Interviewer: The target is a SnoaL-like domain-containing protein from Actinomycetes: MSLSHDDKLAIQELSNSHTRHLDNHDVEAWAGCWVPDGQFIATYGTFTGHDAIKEFIRGHIAAGKEDGARHVMTNYVIEGDGDQATVYCLVVKLQVEEPPFIIASGVYNDVVVRTSDGWKFQSRQLDVDKGVFARAEQAAGALR

The starting binder is a nanobody, numbered sequentially: EVQLVESGGGLVQAGGSLRLSCVASGINISNNLMAWYRQPPGNERDWVATIIAESTFYADSVKGRFTVSRDNAKNTLYLQMNSLEPEDTATYYCWDFDRDIWGQGTLVTVSS

Modelled complex:
């Protein structure tokens, strides 16, 4: 019926490891957090399967969007049963320049499933807060 | 000030083609995540295509028929639409993700 405490910890580890893989630019490990037919869902597109997911994140990295970035995941709410769960959490993306500053924030709403290799994303939906990138650029420019 | 201005919409018969343009001013769109959306009459905006760096992505409904591209020298995003169907009738918008800026839209009408 309900998830065990160990399951909830393992699901948090999945989500935290996923963003650590992104911060390390480890495309294979990042995409490996999804099941083979899993989806990354964002306002800028839906990317289905490992090939599409990897191609997207490679483009994102190549555009410099992950240079000096570090993600903080927090405020988890995890609900489900022994085989499937929903995960709500917040993300804050930092630029780790001197001094560090926030460049984006958003909300993840995920579906995770138990597999023989542990918990994996069936879908990960990211809703990025509007206008955060523009404000982060202005704040950085205002520092003297 | 920052603007995205779409153009190239119009009336076309099913099976026809159109090329939409989105000219950006006040920002450089090179390597930005840019997308095309469409809003059919009386419906929500639907994602159509995305470009970031050299990678392009498409909604299933347009795969193989539509091509998104970018001309950095002209600061312009394009959507080439081939084999148009009446279901493609919509107002088409371009979008810059980084600044969350939308154009005003250009109407595409596909007749039977």
């Amino acid at each position: 019926m309900s998830l065990s405490h160990d399951d909830k910890l393992a699901i948090q580890e999945l989500s935290n490891s996923h963003t650590r893989h992104l911060d390390n630019h480890d495309v294979e490990a990042w995409a490996g957090c999804w099941v083979p037919d899993g989806q990354f869902i964002a306002t800028y597109g839906t990317f289905t399967g490992h090939d599409a997911i990897k191609e997207f994140i490679r483009g994102h990295i190549a555009a410099g969007k992950e240079d000096g970035a570090r993600h903080v995941m927090t405020n988890y709410v995890i609900e489900g049963d022994g085989d499937q769960a929903t995960v709500y959490c917040l993300v804050v993306k930092l630029q780790v320049e001197e001094p560090p500053f926030i460049i984006a924030s958003g909300v993840y709403n995920d579906v995770v499933v138990r597999t023989s290799d542990g918990w994996k994303f069936q879908s990960r939906q990211l809703d990025v807060d509007k206008g955060v990138f523009a404000r982060a650029e202005q704040a950085a420019g205002a520092l003297r | 000030e920052v603007q995205l201005v779409e153009s190239g919409g119009g009336l076309v018969q099913a099976g026809g083609s159109l090329r939409l343009s989105c000219v950006a001013s006040g920002i450089n769109i090179s390597n930005n995540l840019m997308a095309w959306y469409r809003q059919p009459p009386g419906n929500e905006r639907d994602w159509v295509a995305t470009i970031i760096a050299e990678s392009t992505f498409y909604a299933d409904s347009v795969k193989g028929r539509f091509t998104v591209s970018r001309d950095n020298a002209k600061n312009t995003l394009y959507l080439q639409m081939n084999s148009l169907e009446p279901e493609d009738t919509a107002t088409y918008y371009c979008w810059d993700f980084d600044r969350d800026i939308w154009g005003q839209g250009t109407l595409v009408t596909v007749s039977s």

How does it sit?

Designer: The binder's framework and CDR2 hydrogen-bond to the target backbone at T43 and Y44. CDR2 also lies against the target helix around F56, while CDR3 reaches target Y44, K65 and E137. All structures and outcomes here come from computation, not measurement.

Interviewer: Take N32Y with F57Y. Binder N32 grazes target K65, and F57 rests on target F47, E55 and F56.

Designer: Predicted affinity is far lower. Y32 hydrogen-bonds to target E137, and Y57 to the target helix backbone, but binder L33 and A53 lose packing. The added bulk may displace the loops.

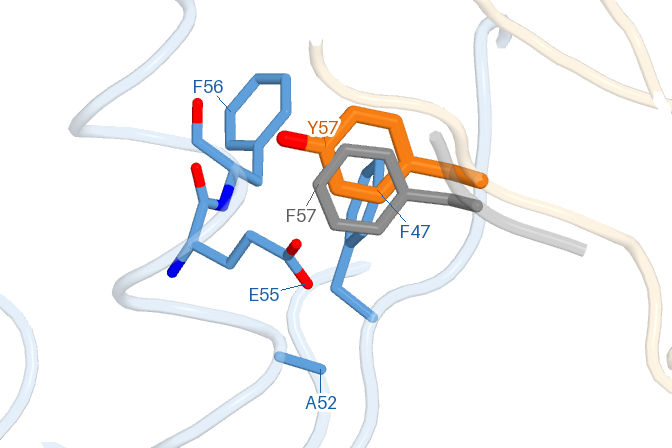
F57Y beside target F47, E55 and F56, with the old side chain gray, the new orange and target residues blue. The close-ups each come from a single predicted structure, whose polar contacts are dashed; the discussion ignores those that don't recur across predictions.

Interviewer: What about L33N and D100E? The leucine sits on target Y44 and F56, the aspartate against target K130.

Designer: The predicted effect is strongly negative. N33 hydrogen-bonds to target H60, and E100 to target G131's backbone. An amide probably replaces leucine poorly against two aromatic rings.

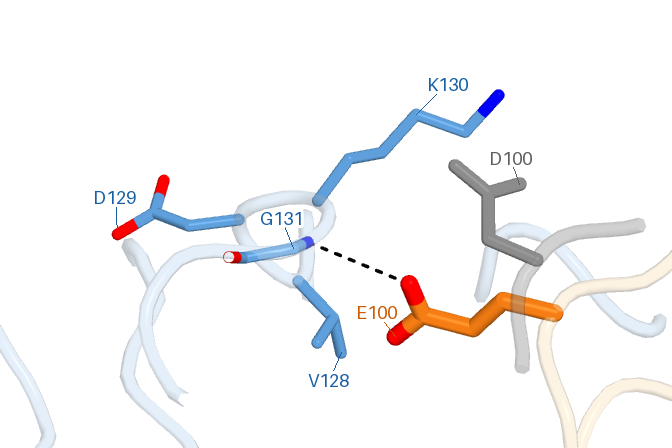
D100E near target K130 and G131.

Interviewer: And N32D with R99Y, where the arginine has a salt bridge to target E137?

Designer: This mutant is predicted to bind better and becomes the incumbent. D32 pairs with target K65, which also gains a hydrogen bond from binder N31's backbone, and Y99 lies against target E137. Extra negative charge near the lysine plausibly helps, though neither edit is tested alone.

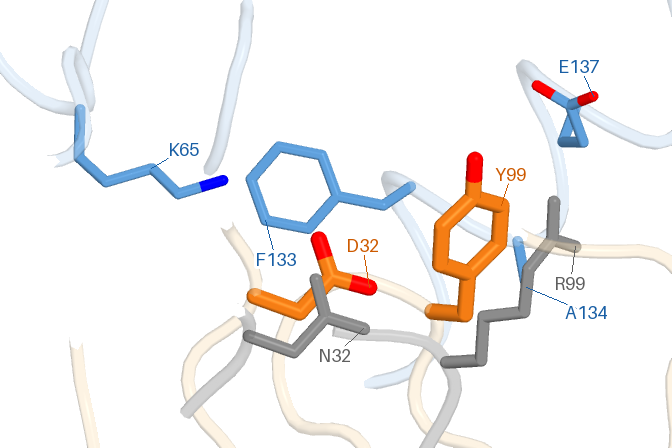
R99Y and N32D with target K65 and E137.

Interviewer: Now D98S and Y99F, changing another partner of target K65 and the ring beside target E137?

Designer: Predicted affinity is lower. S98 hydrogen-bonds to target K65 and, backbone to backbone, to target A134, but F99 leaves target E137. Losing the tyrosine hydroxyl may matter, as may losing the charge.

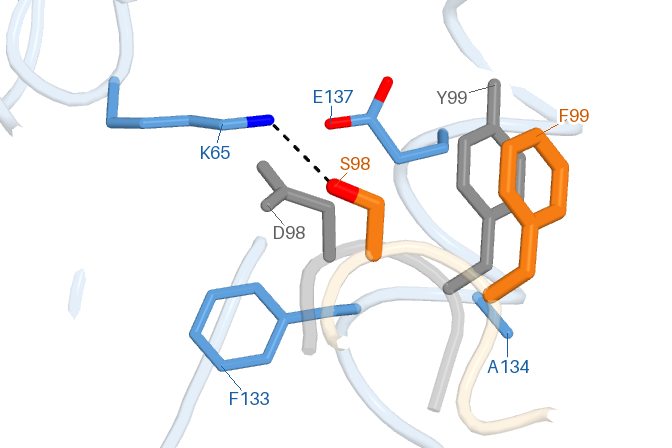
D98S and Y99F near target K65, A134 and E137.

Interviewer: How about T50N with F57L? Binder T50 hydrogen-bonds to target Y44's backbone, and F57 still covers target F47, E55 and F56.

Designer: It is predicted to bind much worse. N50 keeps the bond and L57 additionally reaches target A52, while binder I52 loses target F56. Those contacts hardly explain so large a drop.

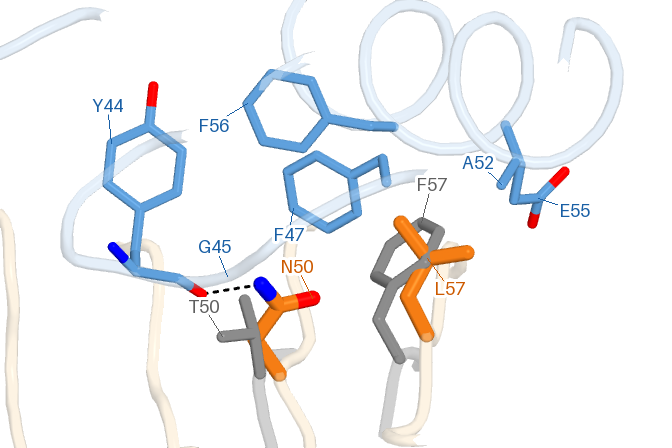
F57L and T50N among target Y44, F47 and F56.

Interviewer: Suppose F57Y comes with F97L, whose phenylalanine touches target Y44 and V128.

Designer: The predicted effect is sharply negative. Y57 again bonds to the helix backbone, and L97 meets target Y44 and F133. Both Y57 mutants fare badly, suggesting that a hydroxyl suits this largely hydrophobic patch poorly.

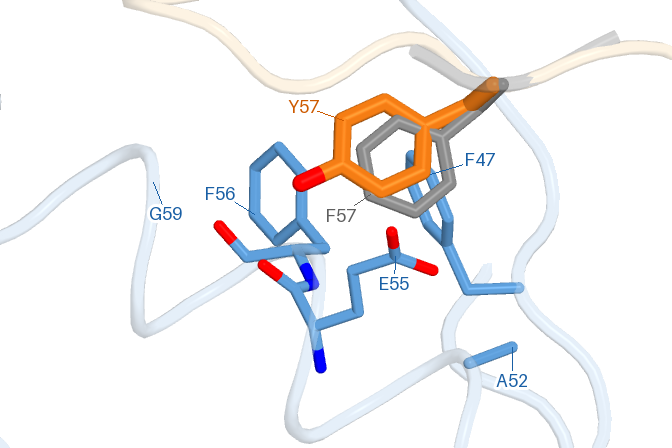
F57Y facing target F47, E55 and F56.

Interviewer: What if F57L joins D98S, changing the ring on target F47 and F56 and the salt bridge to target K65?

Designer: Predicted affinity is higher, so both edits are kept. L57 adds target A52, binder W47 gains target F47, and binder A53 gains target A62 and A63. S98 makes only glancing contacts. The smaller leucine may let CDR2 settle closer, which casts suspicion on T50N in the earlier pairing.

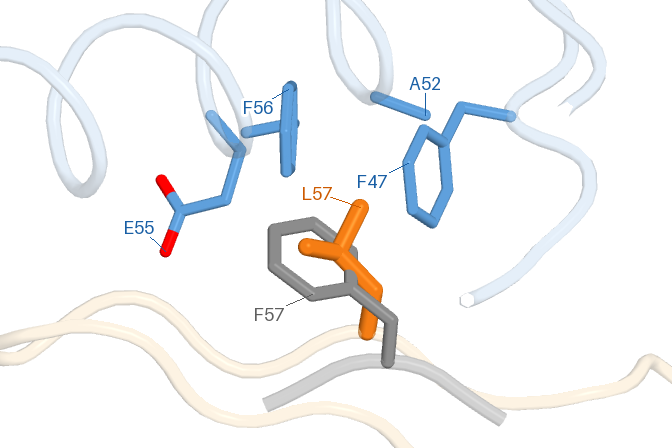
F57L amid target F47, A52, E55 and F56.

Interviewer: Consider L33Y and I52N. The leucine contacts target Y44 and F56, the isoleucine target F56, G59, H60 and A63.

Designer: That mutant is predicted to bind far worse, and no reliable binding arrangement emerges. Enlarging one hydrophobic side chain and making the other polar could spoil the fit around target F56.

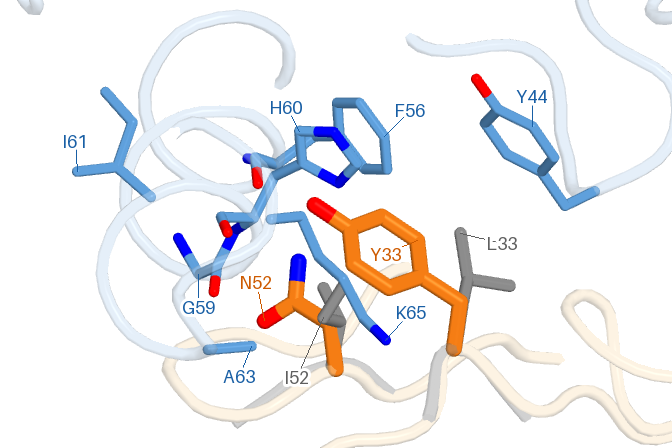
L33Y and I52N, overlaid on the earlier design's pose, near target Y44, F56 and H60.

Interviewer: And S98M with Y99K? The serine brushes target K65, F133 and A134, and the tyrosine just reaches target E137.

Designer: Predicted affinity is much lower, and the placement is too uncertain to read contacts. A new lysine might be unwelcome near target K65.

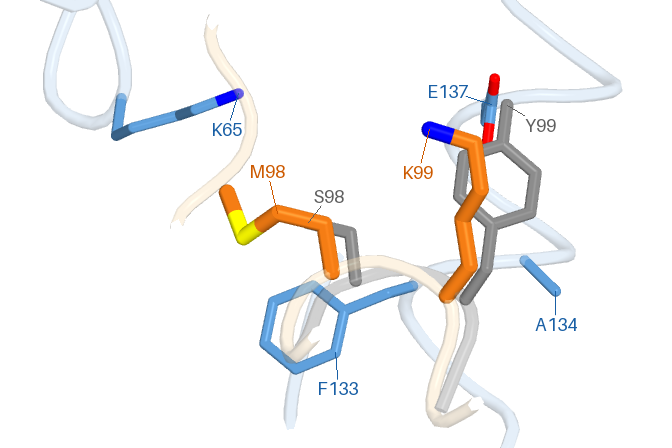
S98M and Y99K near target K65 and E137.

Interviewer: What of L33I and L57I? Both leucines touch target F56, with L33 also on target Y44 and L57 on target F47.

Designer: The predicted effect is heavily negative, with no dependable model of the complex. Isoleucine is just as hydrophobic but branches nearer the backbone, so shape probably matters at one or both sites.

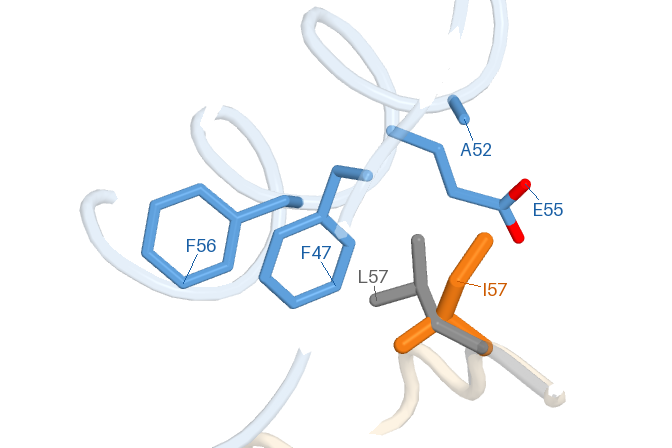
L57I beside target F47, A52 and F56.

Interviewer: Then W95I with S98D? The tryptophan leans on target T43 and Y44, and the serine skims target K65.

Designer: This one is predicted to bind better and takes over as the incumbent. D98 restores the salt bridge to target K65. I95 has no consistent target contact, and binder F97 now reaches target T43. The charge pair, the freed space or both could be responsible.

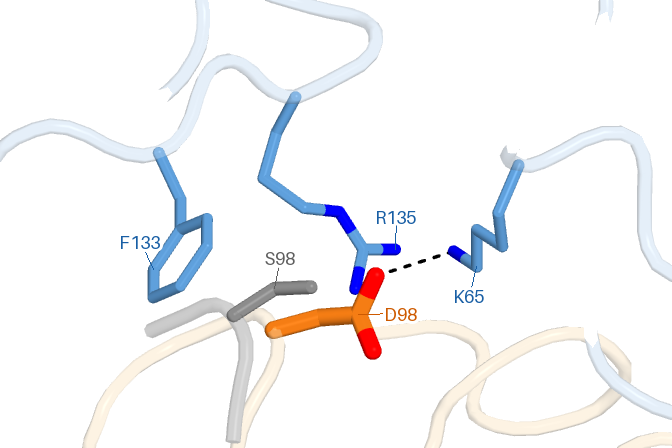
S98D with target K65 and F133.

Interviewer: How do T50I and T56N fare? Binder T50 bonds to target Y44's backbone and touches target F47, while binder T56 scarcely meets target E55.

Designer: Predicted affinity is far lower, and the binder finds no convincing position. Isoleucine lacks the hydroxyl for that backbone bond, making T50I the likelier cause.

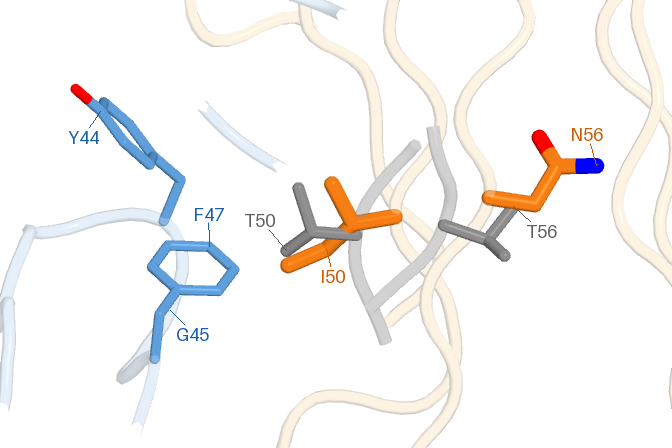
T50I and T56N, with target Y44, G45 and F47.

Interviewer: And T50S at that same threonine, with F97A at the ring on target T43 and Y44?

Designer: It is predicted to bind much worse. S50 keeps the hydrogen bond but loses target F47, and A97 retains only target Y44. Binder D32 regains a salt bridge to target K65, which apparently cannot offset the lost hydrophobic surface.

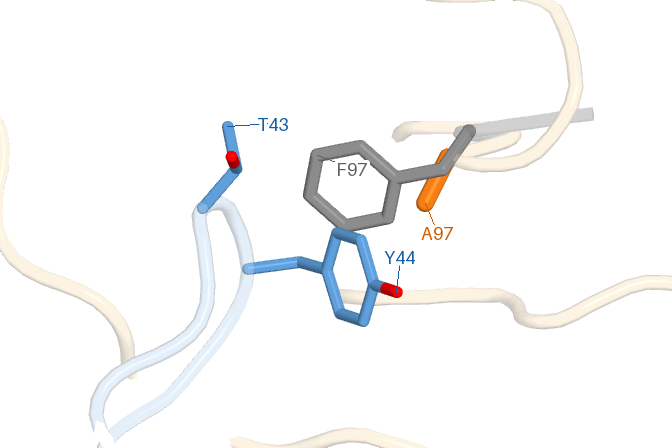
F97A beside target T43 and Y44.

Interviewer: What about N28D and L57V? Binder N28 has no lasting target contact, while L57 sits on target F47, A52, E55 and F56.

Designer: Predicted affinity is essentially unchanged, and the incumbent stays. D28 remains uninvolved, and V57 keeps the leucine's partners. Since valine branches like isoleucine, L33I looks the more suspect half of the double-isoleucine mutant.

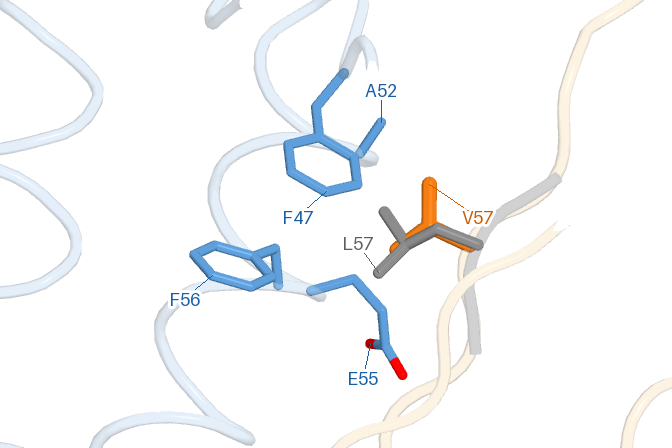
L57V against target F47, A52, E55 and F56.

Interviewer: Take I52A and S55Y. The isoleucine contacts target F56, G59 and A63, and the serine bonds to the backbone of target E55 and G59.

Designer: The predicted effect is strongly negative, leaving no trustworthy complex. Alanine may leave a gap, and tyrosine may be too large so near the helix.

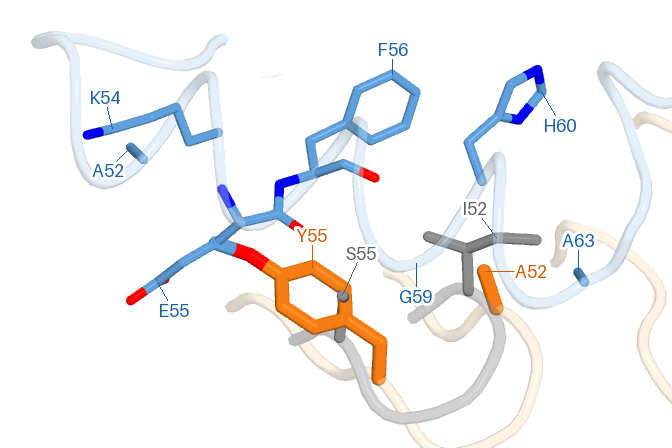
S55Y and I52A along target E55, F56, G59 and A63.

Interviewer: Which design is best overall?

Designer: The one carrying N32D, F57L, W95I and R99Y, predicted to bind far better than the start, with a confidently modelled interface: EVQLVESGGGLVQAGGSLRLSCVASGINISNDLMAWYRQPPGNERDWVATIIAESTLYADSVKGRFTVSRDNAKNTLYLQMNSLEPEDTATYYCIDFDYDIWGQGTLVTVSS

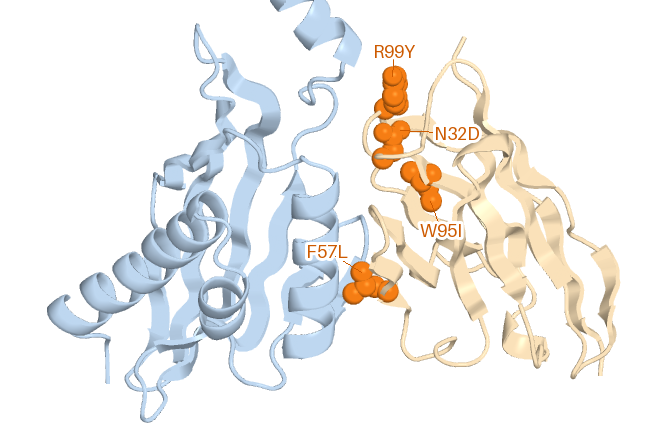
The final complex, target pale blue and binder pale orange, with side chains that differ from the start as orange spheres.

Interviewer: What does this target want from a binder?

Designer: The predictions favor hydrophobic cover for target Y44, F47 and F56, from binder L33, I52, F97 and a leucine or valine at 57. They favor hydrogen bonds to the target backbone from binder Y37, W47, T50 and the small S55. Toward target K65 and E137, they favor D98 for a salt bridge and Y99 for a hydrogen bond. Binder D32's salt bridge comes and goes, and position 95 needs no large ring.

Every edit was paired, so individual blame is tentative. Still, the predictions argue against tyrosine at binder 57, replacing binder L33, T50, I52 or F97, and trading hydrophobic fit for extra hydrogen bonds.